Scientist: The target is a DUF5071 domain-containing protein from Chitinophaga, possibly just one domain of it, and the binder is a nanobody.

Target sequence: MKRYLPKQKLDMEAVEYLQTCNFADIRQDVPALLEWLQDLNWMVGDGIGDYLRPHVNEIKEDILPILLSDDDQWKYGIVICLLYTTTVKLDEAYLPVLQRMAADPVGEEKDWELDEWAEKILRKQV

Starting nanobody: QVQLVESGGGLVQAGDSLRLSCAASGLVFSLREMGWFRQAPGREREFVASIIIRYGITYGTDSVKGRFAISRDNAKNTMYLQMNSLKPEDTAVYYCAAATRLRPRGEFDYWGQGTQVTVSS

The predicted pose of the binder on its target:
Amino acid sequence: MKRYLPKQKLDMEAVEYLQTCNFADIRQDVPALLEWLQDLNWMVGDGIGDYLRPHVNEIKEDILPILLSDDDQWKYGIVICLLYTTTVKLDEAYLPVLQRMAADPVGEEKDWELDEWAEKILRKQV
Amino acid sequence: QVQLVESGGGLVQAGDSLRLSCAASGLVFSLREMGWFRQAPGREREFVASIIIRYGITYGTDSVKGRFAISRDNAKNTMYLQMNSLKPEDTAVYYCAAATRLRPRGEFDYWGQGTQVTVSS
């Protein structure tokens, strides 16, 4: 339905169209866009990450549930595509979960190196 | 089907700088990460530095931090290792490596033939 929502992992036309969209017009579909960051080997995720990266604080309510979940691969996609790579100073709402991941990784978080990435993100905020 | 060719090695004196290059060819669009490893005589191959291609995120082992810098020219599919303040302990064969998956769950799939770096005191 929406032209900017990928129909499948290789729908680069949708991702190219997304780059032309005003953020306010697509804001309601950010949760659907974030699903494409579950596996960074999905090509559409790169362009979605590029689009959302400046808006990480505006979409914290959509990102935080992922960081609090047990889907550690999705957390890795969020961290690499958005939280580490953004040039925006992160909203302090992100700090408790990043501090927990850095100090006390659980589940597969250490296997995904999320403790090291969280520490790197925290150092960038100082 | 990716080929990696290293160049830029040689004999230098301690304190000198050297720049290694690694040219990638073949199915290069499939690559997610590239890196440098080195192997000194009688030692195991060790990781030096890597770069996540899409995001330009770099990582280097502690023994070379502050002295070596990895970079990549995406248009040329060429990775570089700038080595400054070289020490005799840096003497090794330096290997270029590449991976089609990001490293937490993947290993480097492709390897170059290596280039010798020799640092005399």

What is the site like?

Colleague: It spans helices and loops, mixing acidic residues such as Asp46, Asp50 and Glu113 with nonpolar ones such as Leu40, Ile80 and Trp117. All structures and binding outcomes here are computed, with none measured by experiment. Numbering is sequential along each chain and follows no antibody scheme.

Scientist: The first round mutates the nanobody's Pro104 to Asp, in CDR3. What happens?

Colleague: The calculation is essentially indifferent, so the starting design stays. That design has no reliable placement on the target, and the new Asp104 makes no consistent contact.

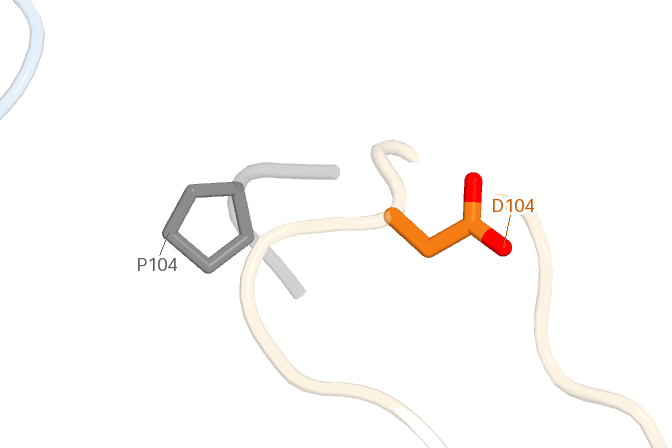
Pro104 to Asp, with the old binder laid onto the new pose, the old side chain gray and the new one orange; target residues, blue in close-ups, are too distant to appear here. Here and below, any dashes link polar atoms that lie close in one sampled model; only those that persist from model to model count as bonds in the text.

Scientist: What about Arg54 to Tyr, in CDR2?

Colleague: It is predicted to bind far more tightly and becomes the best design so far. With arginine the placement is uncertain, whereas Tyr54 lies against the target's Asp46 and Asp50 and hydrogen-bonds to Asp50. Charge alone would suggest arginine beside aspartates, but a flat ring tipped with a hydroxyl seems to fit this surface better.

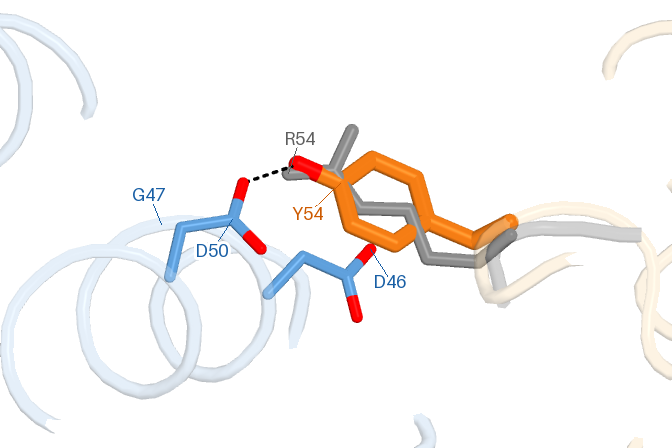
Arg54 to Tyr, with the target's Asp46, Gly47 and Asp50.

Scientist: With Tyr54 carried forward, how does its neighbor's mutation, Tyr55 to Asn, fare?

Colleague: The calculation strongly disfavors it. Tyr55 hydrogen-bonds to the target's Asp46 while resting against Ile80, Cys81 and Thr85, and with asparagine the nanobody has no dependable pose. Asparagine can form hydrogen bonds, but probably lacks the reach and nonpolar surface to serve this mixed patch.

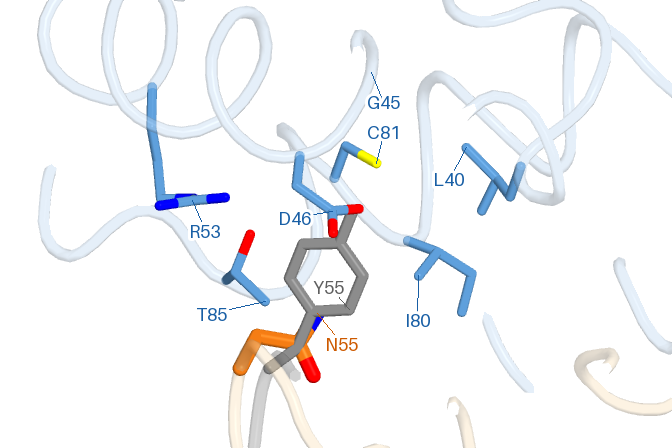
Tyr55 to Asn, among target residues including Asp46, Ile80, Cys81 and Thr85.

Scientist: And Tyr54 to Gly?

Colleague: Predicted binding is much weaker, and the complex becomes uncertain. Glycine has no side chain to replace the ring's packing on the target's Asp46 and Asp50 or its hydrogen bond. It may also loosen CDR2.

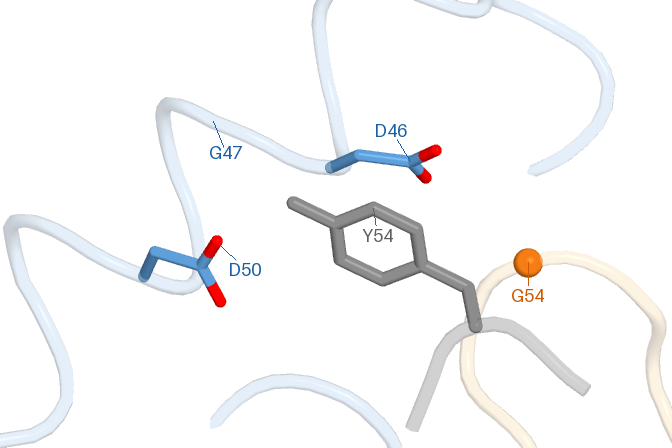
Tyr54 to Gly, beside the target's Asp46, Gly47 and Asp50.

Scientist: What does Tyr54 to Val do?

Colleague: It is heavily disfavored, so Tyr54 stays. The tyrosine's contacts with the target's aspartates give way to an ill-defined pose. Valine is short, branched and has no side-chain hydrogen-bond donor, which suggests that a little nonpolar bulk is insufficient here.

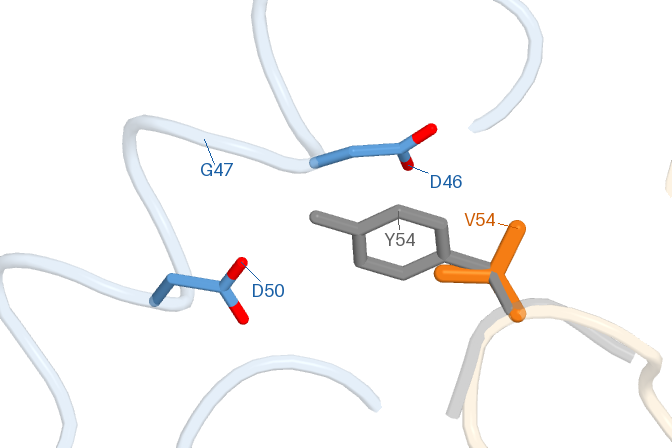
Tyr54 to Val, with Asp46, Gly47 and Asp50 of the target.

Scientist: In CDR3, how does Arg105 to Glu turn out?

Colleague: The variant is predicted to bind far more weakly. Arg105 only grazes the target's Glu113, yet with glutamate no convincing placement emerges. So slight a contact doesn't explain so large a loss, although a negative charge near the target's Asp111 and Glu113 could be repelled.

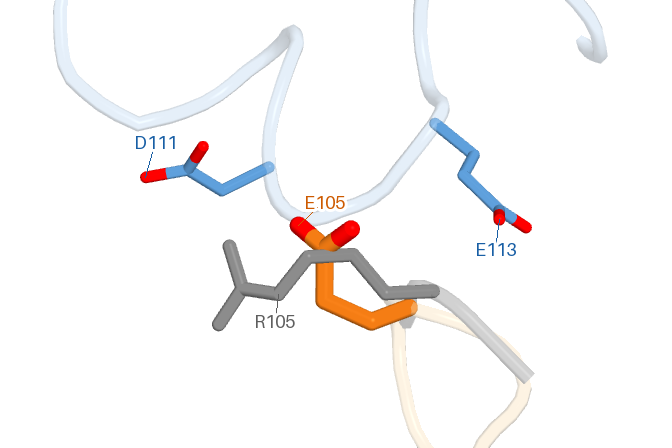
Arg105 to Glu, with the variant laid onto the earlier design's pose beside the target's Asp111 and Glu113.

Scientist: What comes of Pro104 to Lys?

Colleague: The calculation favors it, and it joins Tyr54 in the best design so far. Proline sits against the target's Trp112 and Glu113. Lysine lies along Glu108, Asp111 and Trp112 and forms a salt bridge with Glu108, while the nanobody's Arg105 gains a backbone-to-backbone hydrogen bond with Asp111. A long, positively tipped chain plausibly suits this acidic patch, and removing proline may let the loop adjust. The earlier aspartate lacks the Tyr54 background, so it offers no clean comparison of charge.

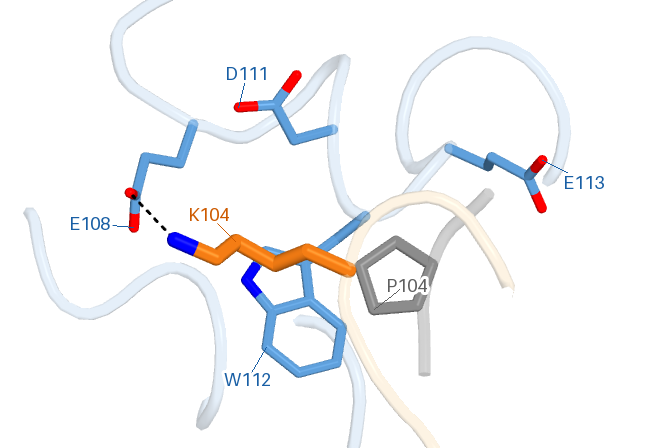
Pro104 to Lys, with the target's Glu108, Asp111, Trp112 and Glu113.

Scientist: On that design, what is the effect of Tyr54 to His?

Colleague: It is predicted to bind more weakly. Histidine keeps the hydrogen bond to the target's Asp50 and the packing against Asp46, but no longer packs against Asp50. Its smaller ring seems to do only part of tyrosine's job.

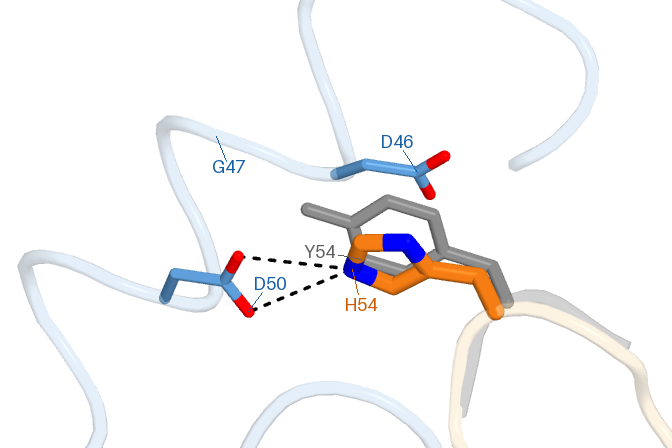
Tyr54 to His, near the target's Asp46, Gly47 and Asp50.

Scientist: And Tyr55 to Asn, now with Lys104 present?

Colleague: Again it is strongly disfavored. Without the tyrosine's hydrogen bond to the target's Asp46 and its fit against Ile80, Cys81 and Thr85, the nanobody cannot be placed reliably. The new CDR3 contacts apparently cannot compensate.

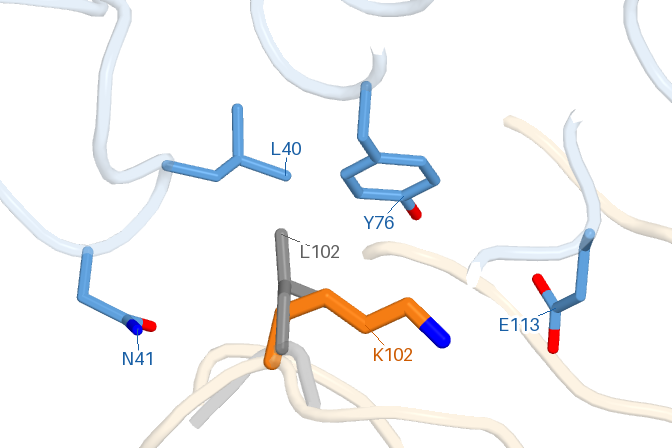
Tyr55 to Asn, with the target's Asp46, Ile80, Cys81 and Thr85.

Scientist: Is that the order in which the rounds come?

Colleague: No, that repeat belongs one round later, after a mutation at position 102.

Scientist: Then how does Leu102 to Lys, in CDR3, fare ahead of the repeat?

Colleague: Much weaker binding is predicted. Leu102 rests on the target's Leu40 and hydrogen-bonds through its backbone to Asn41. Lysine keeps these contacts, adds packing on Tyr76 and forms a salt bridge with Glu113, so the contacts don't explain the loss. Partly burying a charge may cost more than the bridge returns. Leu102 is therefore still present for the Tyr55 to Asn round that follows, and neither mutation is kept.

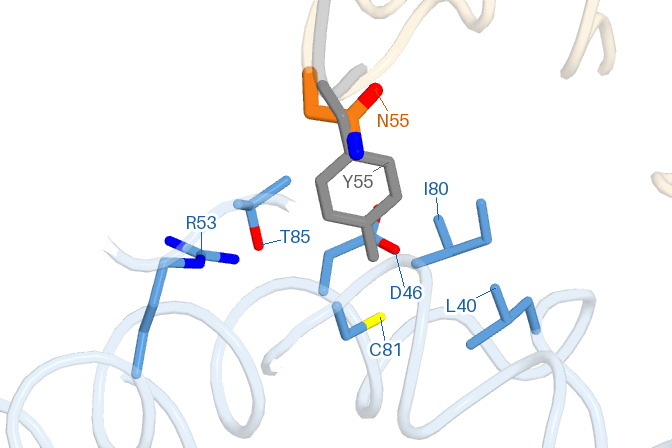
Tyr55 to Asn in the Lys104 design, with target residues including Asp46, Ile80, Cys81 and Thr85.

Scientist: What about Ile52 to Trp, in CDR2?

Colleague: The calculation disfavors it. Isoleucine touches the target's Trp117, whereas tryptophan lies against Leu40 and Ile80. The nanobody's Tyr55 gains contact with Leu40, but its Ile57 leaves Thr85, its Lys104 loses the Glu108 salt bridge, and its Arg105 loses the backbone bond to Asp111. The bulky ring probably shifts the fit, with effects reaching CDR3.

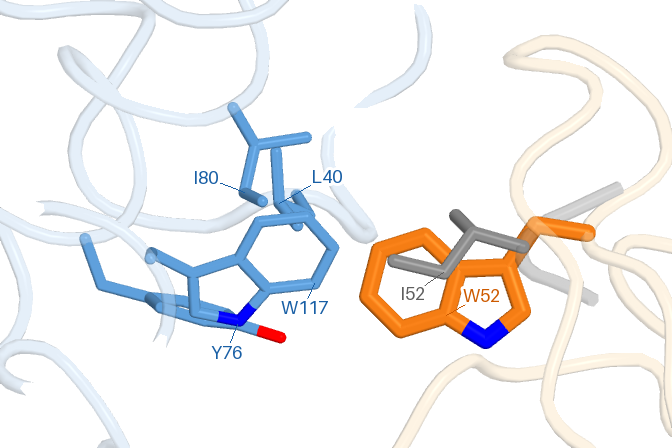
Ile52 to Trp, with the target's Leu40, Tyr76, Ile80 and Trp117.

Scientist: How does Tyr54 to Asn compare?

Colleague: It is predicted to bind more weakly. Asparagine only brushes the target's Met43 and Asp46, giving up the hold on Asp50. The nanobody's Tyr55 trades Ile80 for Leu40 and Gly45, hydrogen-bonding to the Leu40 backbone. Its Arg32 loses a salt bridge with Asp46, and its Ile57 loses contact with Trp117. Tyr54 may thus help position the surrounding interface.

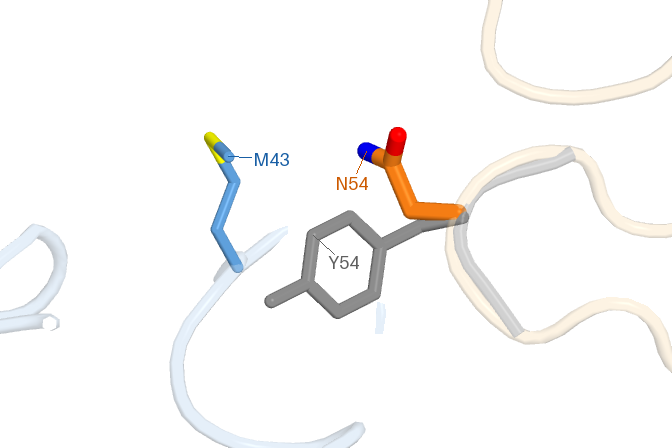
Tyr54 to Asn, with the old binder laid onto the new pose near the target's Met43.

Scientist: In CDR1, what happens with Arg32 to Pro?

Colleague: It is disfavored by a wide margin. Arg32 forms a salt bridge with the target's Asp46 and hydrogen-bonds to the backbone of Leu40, and with proline the pose is unresolved. Proline offers neither charge nor a hydrogen-bond donor, and it may distort the loop.

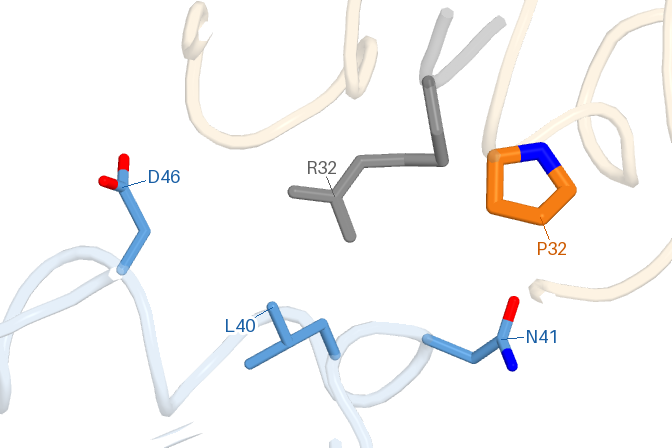
Arg32 to Pro, with the target's Leu40, Asn41 and Asp46.

Scientist: And Tyr54 to Gln?

Colleague: The prediction is far weaker binding. Glutamine packs against the target's Asp46 and hydrogen-bonds to it, but loses tyrosine's contacts with Asp50. A flexible amide seems a poor substitute for the ring, though the contacts don't show why the loss exceeds asparagine's.

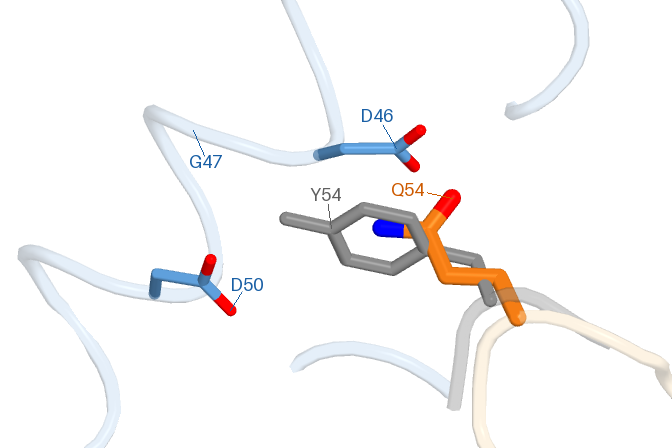
Tyr54 to Gln, alongside the target's Asp46, Gly47 and Asp50.

Scientist: What does Gly106 to His do, in CDR3?

Colleague: It is favored by the calculation and is kept. Glycine has no lasting contact, while histidine lies against the target's Glu113 and hydrogen-bonds to it, so a polar ring appears to use an available acidic partner. Elsewhere, the nanobody's Ile52 gains contact with Ile80. Its framework Asp62 also comes near the target's Glu116, a possible repulsion that doesn't cancel the predicted gain.

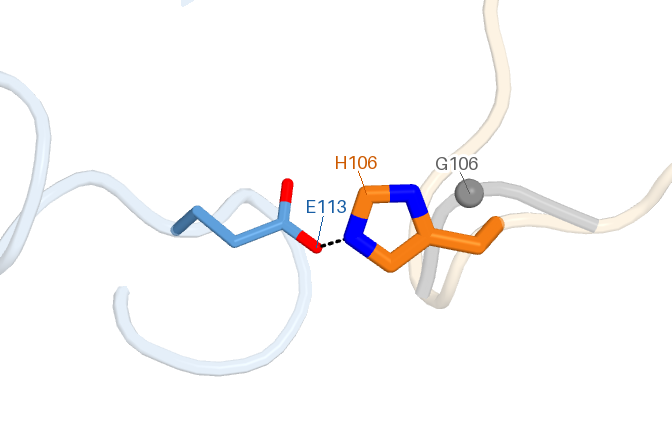
Gly106 to His, with the target's Glu113.

Scientist: Which design is best overall?

Colleague: The one combining Arg54 to Tyr, Pro104 to Lys and Gly106 to His. It is predicted to bind far more tightly than the start, with a confidently modelled interface.

Final nanobody: QVQLVESGGGLVQAGDSLRLSCAASGLVFSLREMGWFRQAPGREREFVASIIIYYGITYGTDSVKGRFAISRDNAKNTMYLQMNSLKPEDTAVYYCAAATRLRKRHEFDYWGQGTQVTVSS

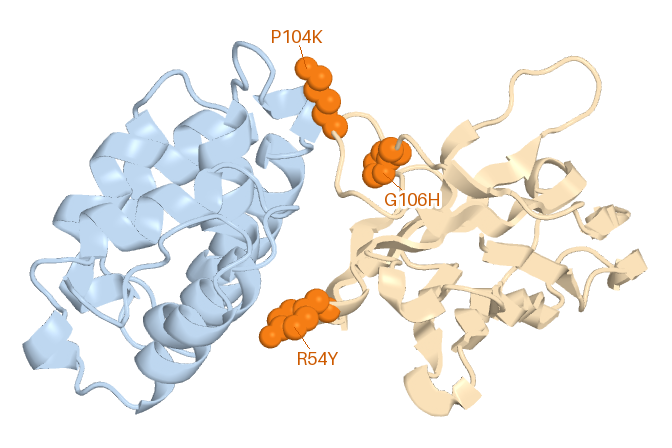
The whole final complex, with the target pale blue, the binder pale orange and the side chains that differ from the start as orange spheres.

Scientist: So what does this target want from a binder?

Colleague: The predictions favor tyrosines in CDR2, at position 54 against the target's Asp46 and Asp50, and at 55 linking Asp46 to the Ile80 patch. The binder's Arg32 adds a positive partner for Asp46. Its Ile57 and Tyr59 pack around the target's Trp117, and its Arg101 pairs with Asp39, though no round tests these positions.

In CDR3, the predictions favor positive or hydrogen-bonding side chains facing the target's acids: Lys104 for Glu108, Arg105 for Asp111 and His106 for Glu113. Medium-sized nonpolar residues are preferred at binder positions 52 and 102 over the alternatives tried. The calculations argue against shrinking either CDR2 tyrosine at 54 or 55, placing proline at 32, reversing the charge at 105, crowding 52 with tryptophan, or putting lysine at 102, even though it offers a new salt bridge.